The target is ImpA/BimE, a type VI secretion system protein from the Pseudomonas syringae group; the sequence used here may represent a single domain. The site in question spans loops and helices, with hydrophobic side chains lying among charged ones. The binder is a nanobody.

Target sequence: MASKDKLSIRYLDLARHPVATGDYAGEDIRFSTAFEALERELGGAQAILGEVNVDWLRIREGCEHILSNQSKDLRVASWLAWALYECESVNGLSAGLGLIHYVCKEHWLLFHPKKLRTRSAAMQWLLLKLDNALGEDISITHQLPEFQQLLRQLDGLDEIFNLYL

Starting nanobody: DVQLVESGGGLVQAGGSLRLSCAASGFTFSDNSLYWGRQAPGKGREWVSGIYEDDDDIYYASSVKGRFTISRDNAKNTLYLQMNNLKPEDTALYYCATAVPPPGNKNVYREYWGQGTQVTVSS

Predicted structure:
Amino acid sequence: MASKDKLSIRYLDLARHPVATGDYAGEDIRFSTAFEALERELGGAQAILGEVNVDWLRIREGCEHILSNQSKDLRVASWLAWALYECESVNGLSAGLGLIHYVCKEHWLLFHPKKLRTRSAAMQWLLLKLDNALGEDISITHQLPEFQQLLRQLDGLDEIFNLYL
Amino acid sequence: DVQLVESGGGLVQAGGSLRLSCAASGFTFSDNSLYWGRQAPGKGREWVSGIYEDDDDIYYASSVKGRFTISRDNAKNTLYLQMNNLKPEDTALYYCATAVPPPGNKNVYREYWGQGTQVTVSS
């Protein structure tokens, strides 16, 4: 696993860098080929058949590419945060949540999607995944600094999105 | 050029009410999302509420939900924040904001902020 500091720095840098000079957030890419390909792998019939068929490293890399080069999109950032949990455990999740928190705090006006309902749905998807997974892992990670950082980031996100954790 | 001008702040006792206004110009008001933010002395800024371009979606921070109401009047290009049951912790500079494309470049959004209006809630 990559160290906590390396992961946190990498994904904070991803959150900070605009997709293009003078264009922080890019365009809404909901109907782009790249977005729809990730969405199909994560949702639809494949989600019904089970997550055992999901290549989380491929999802991670696809999400990173979109966020770096095409669009600061909360749906993609939520998928990335979960892919980071699957790939890097709590340290990956903490880095992904740090990215989400930065974008929401610093660029609320610019990030995609613009509609509150769609933003909330992306976060609810992630929070449901976290609720299930952390219930299983909480006894192991309860006293780790990564867990305390995760709780602080979840509190920040809850306040921004008016979500109770 | 995009302009946002807030008004309606002032001194009010705890439990009281104020209505803030934000007069907007330089963009198509009804087509864009608008937001209220605030910054208390010595603290970071926080988002308070937002209203989206189709009026179907409204956002409130948990600290103000049930007490504050955002609305807008598209005919007057004015955003409002009705603040009820005010508390000392609501004391802050309140500002409105939007992100819109500048003229001639519909692919790039820019942030625009008002200068803010002070709200002070005494106990």

All structures and changes in binding described here are computed predictions, not laboratory measurements. Residues are numbered sequentially along each chain, not by an antibody scheme. Each mutant is made from, and compared with, the best design so far, called the template.

The first mutant, Tyr35Gly, removes a CDR1 ring that lies against the target's Trp108 and Leu109. The mutation is predicted to be harmless. Glycine makes no lasting contact, but binder Asn107 now meets target Glu27, which may offset the loss. With no net gain, the starting design remains the template.

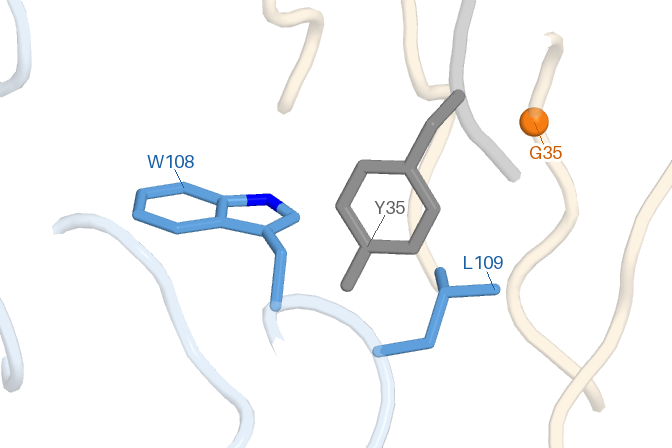
Tyr35Gly beside target Trp108 and Leu109, with the old side chain in gray, the new residue in orange and target residues in blue. These views use one predicted model apiece and draw its polar contacts as dashes; a bond that most other predictions lack is treated as absent in the text.

Thr98Ile and Val108Tyr come together in CDR3, where the threonine grazes target Leu109 and the valine rests on target Asp23. The pair is predicted to be neutral and is not kept. Both larger side chains retain the same partners, suggesting that their added bulk finds little to do.

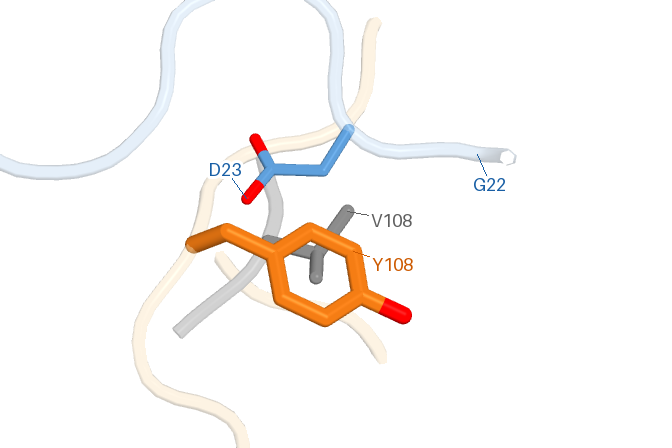
Val108Tyr near target Gly22 and Asp23.

Ser33Val replaces a CDR1 serine that has no regular partner on the target. This mutation is predicted to be helpful, and the mutant becomes the template. The valine makes no consistent contact either, but nearby binder Tyr35 gains a hydrogen bond to target Trp108. The benefit may therefore be indirect, with the branched side chain helping to position its neighbors.

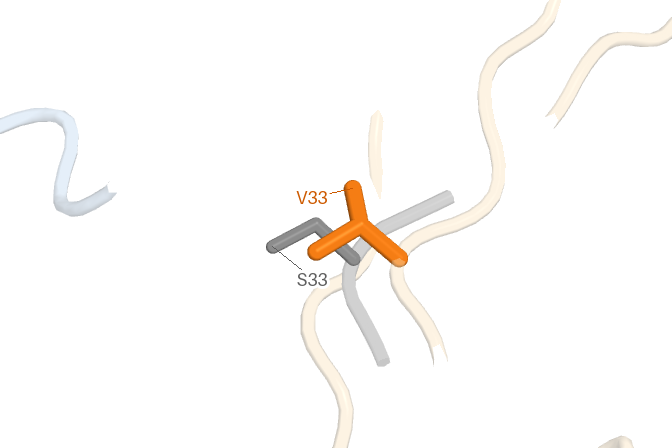
Ser33Val, with no target residue near enough to show.

In CDR2, Tyr59Phe takes the hydroxyl from a ring that leans on target Leu116. The change is predicted to be harmful, so tyrosine stays. The phenylalanine lies against target Tyr164 instead, and one reading is that the polar hydroxyl helps determine where the ring settles.

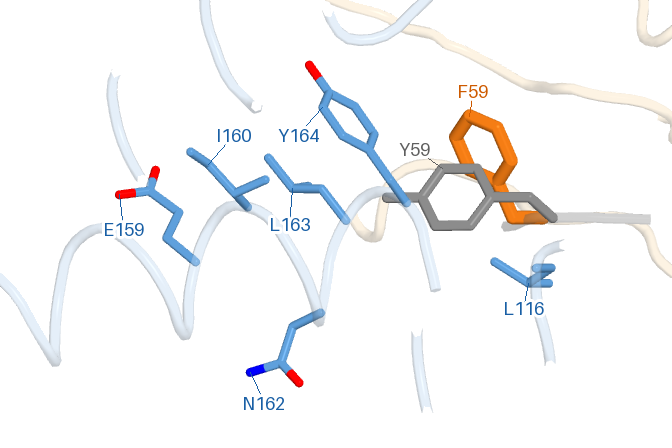
Tyr59Phe among target residues including Leu116, Ile160 and Tyr164.

Glu111Ile substitutes a hydrophobic side chain for a CDR3 glutamate in contact with target Leu109 and Leu110. It is predicted to be very harmful and is discarded. The nanobody can no longer be placed reliably, so there are no new contacts to interpret. Although leucines might seem to invite isoleucine, the position may need glutamate's charge or its flexible, unbranched stem.

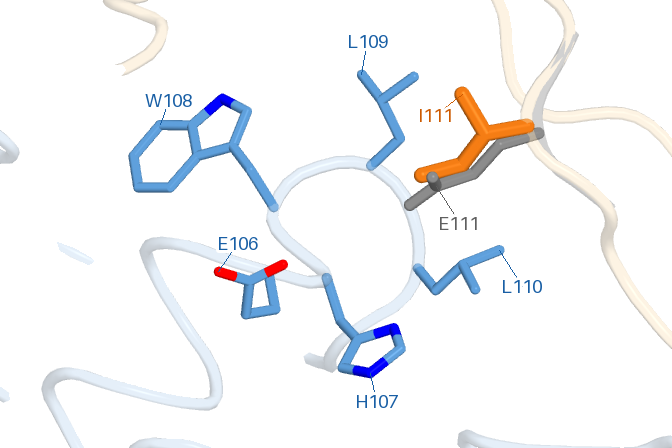
Glu111Ile laid onto the template's pose, near target Trp108, Leu109 and Leu110.

Ala97Met lengthens a residue at the base of CDR3 that only brushes target Leu109. The predicted effect is severely harmful, and the template keeps alanine. No dependable binding arrangement emerges, plausibly because methionine needs more room than this position offers.

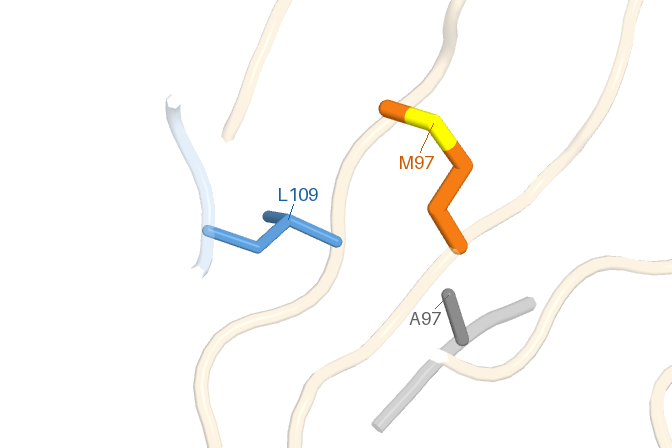
Ala97Met next to target Leu109.

Glu53Asp shortens an acidic CDR2 side chain that makes no sustained contact with the target. The mutation is predicted to be helpful and joins Val33 in the template. Asp53 also lacks a partner, but contacts appear elsewhere: binder Val33 meets target Lys114, binder Tyr35 reaches target Leu116, and binder Asp56 forms a backbone hydrogen bond with target Arg117. The shorter residue may let the loop sit differently.

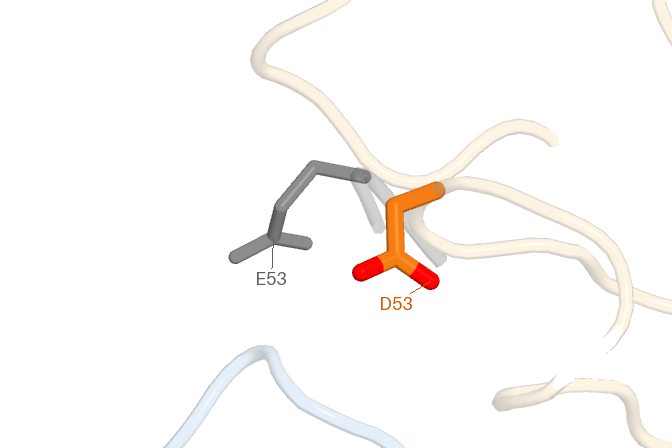
Glu53Asp, with the old binder laid onto the new pose and no target residue near enough to show.

Tyr52Lys and Tyr59Asp exchange two CDR2 rings for charges. In the template, Tyr52 lies along target Lys115, and Tyr59 hydrogen-bonds to the backbone of target Ile160. Together the mutations are predicted to be very harmful, and neither is retained. The complex cannot be modelled with confidence. A lysine facing Lys115 could be repelled, and an aspartate cannot reach as far as Tyr59, but the two effects are not separated.

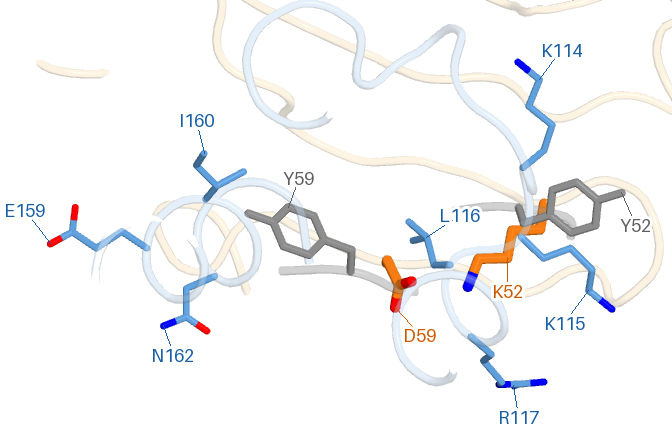
Tyr52Lys and Tyr59Asp with target residues including Lys115, Leu116, Glu159 and Ile160.

The next mutant combines Tyr52Asp, at the ring lying along target Lys115, with Asp54Glu, at a CDR2 position that currently has no stable contact. The combination is predicted to be helpful, and both mutations enter the template. Asp52 touches target Lys115 and Leu116, forming a salt bridge with the first and a hydrogen bond to the backbone of the second, while Glu54 only skims Lys115. Binder Asp53 and Asp57 gain salt bridges to target Lys115 and Arg117, respectively, though two hydrogen bonds involving backbone are lost. Charge complementarity is the likely explanation, but neither mutation can be credited alone.

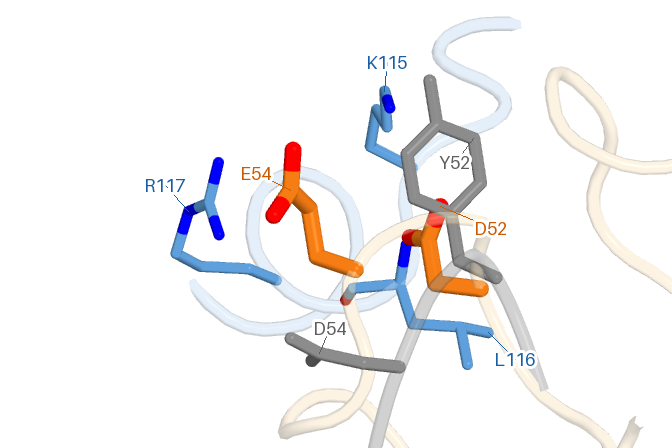
Tyr52Asp and Asp54Glu by target Lys115, Leu116 and Arg117, with the old binder laid onto the new pose.

Tyr35Val and Val108Ser shrink side chains in CDR1 and CDR3. By now Tyr35 hydrogen-bonds to target Trp108 and nestles against it, Leu109 and Leu116, while Val108 still rests on target Asp23. This pair is predicted to be highly harmful and is dropped. The nanobody shifts, Val35 holds only Leu109, and Ser108 just grazes target Gly22 and Asp23. Losing the ring was tolerated in the starting design, so either the interface has come to depend on it, or the particular replacements, valine and serine, are at fault.

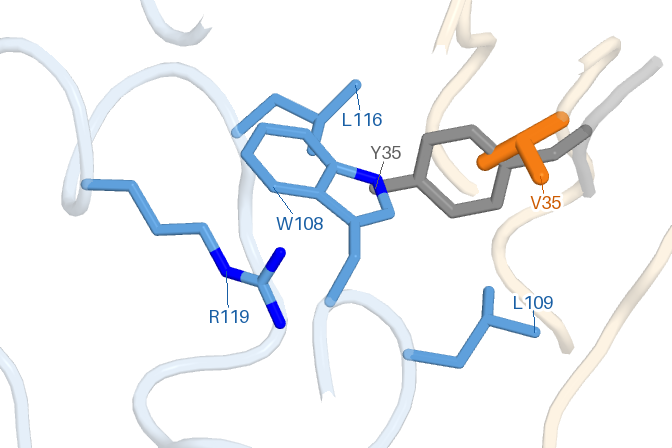
Tyr35Val amid target Trp108, Leu109, Leu116 and Arg119.

Asp53Glu restores the original CDR2 residue at a position now salt-bridged to target Lys115. The reversal is predicted to be harmless, and the template keeps aspartate. Glutamate preserves the bridge and also lies against the lysine. The earlier advantage of the shorter acid thus seems to depend on its surroundings, which have since changed on both sides.

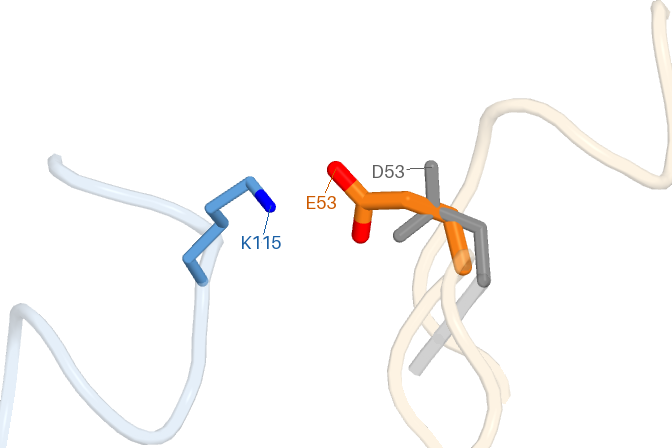
Asp53Glu facing target Lys115.

Asp57Glu extends a CDR2 acid that contacts target Leu116 and Arg117 and pairs with the arginine's charge. Predicted binding is essentially unchanged, as is the template. Glu57 gives up Leu116 but keeps the salt bridge, suggesting that charge matters more here than length.

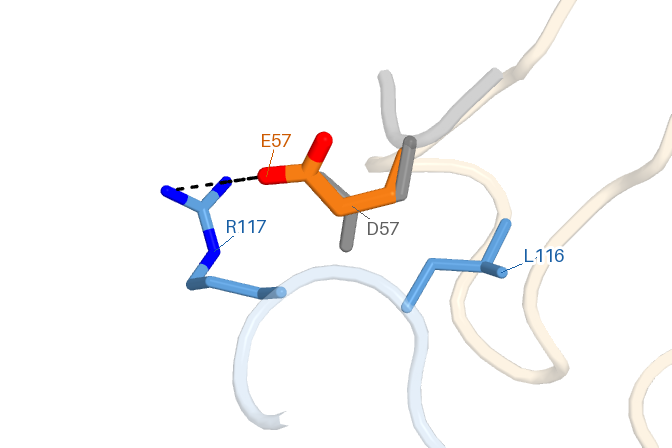
Asp57Glu beside target Leu116 and Arg117.

Asp55Gly removes a CDR2 side chain with no persistent contact, while Arg110Lys alters a CDR3 residue in glancing contact with target Gly22 and Leu110. The two are predicted to be harmless together and are not carried forward. Lys110 still brushes the leucine and Gly55 has no regular partner, so both positions appear peripheral.

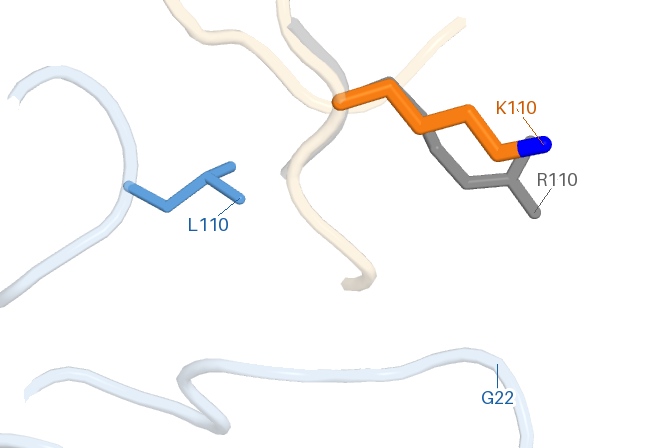
Arg110Lys near target Gly22 and Leu110.

Val108Tyr now appears alone, replacing the CDR3 valine that sits against target Asp23. Its predicted effect is neutral, and valine stays. Tyrosine makes the same contact and adds none, in keeping with the earlier double mutant that contained it.

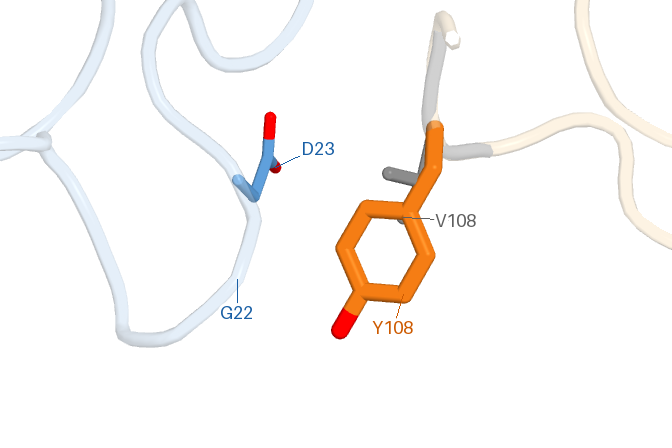
Val108Tyr alongside target Gly22 and Asp23.

Ala99Val adds two methyl groups to a CDR3 residue seated against target Leu109. It is predicted to be harmful, so alanine is retained. Valine keeps that contact and also reaches target Lys114, so the contacts alone do not explain the decline. Crowding is one possibility.

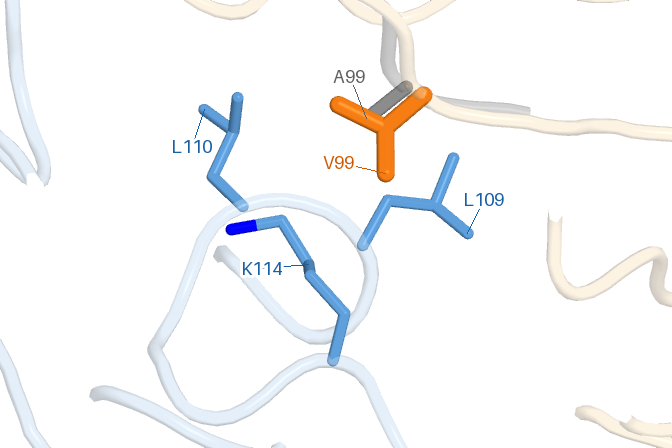
Ala99Val with target Leu109, Leu110 and Lys114.

The best design overall carries Ser33Val, Tyr52Asp, Glu53Asp and Asp54Glu. Its predicted binding is far better than that of the starting nanobody, and its interface is modelled with confidence.

Final nanobody: DVQLVESGGGLVQAGGSLRLSCAASGFTFSDNVLYWGRQAPGKGREWVSGIDDEDDDIYYASSVKGRFTISRDNAKNTLYLQMNNLKPEDTALYYCATAVPPPGNKNVYREYWGQGTQVTVSS

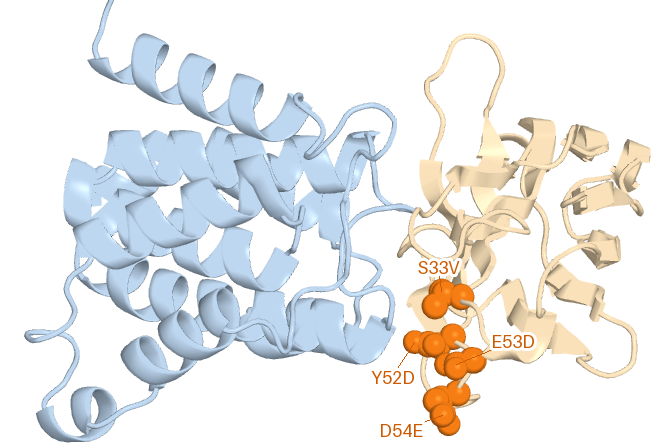
The final complex, with the target in pale blue, the binder in pale orange and the side chains that differ from the start as orange spheres.

The predictions favor a binder that matches two adjoining surfaces. The target's hydrophobic Trp108 and Leu109 are covered by the binder's aromatic Tyr35 and Trp47, with Ala97, Ala99, Glu111 and Trp113 also surrounding the leucine. The target's basic Lys115 and Arg117 are met by CDR2 acids at positions 52, 53 and 57, and either aspartate or glutamate serves at the latter two. Valine is preferred to serine at binder position 33, where it ends up against target Leu116, and tyrosine is preferred to phenylalanine at 59. Position 108 accepts valine or tyrosine, and 55 and 110 also appear tolerant.

The same predictions argue against enlarging the alanines at 97 and 99, replacing Glu111 with isoleucine, shrinking Tyr35 and Val108 together, or combining lysine at 52 with aspartate at 59. On this target, they favor complementary charge at the basic stretch and give no reward for extra hydrophobic bulk around Leu109.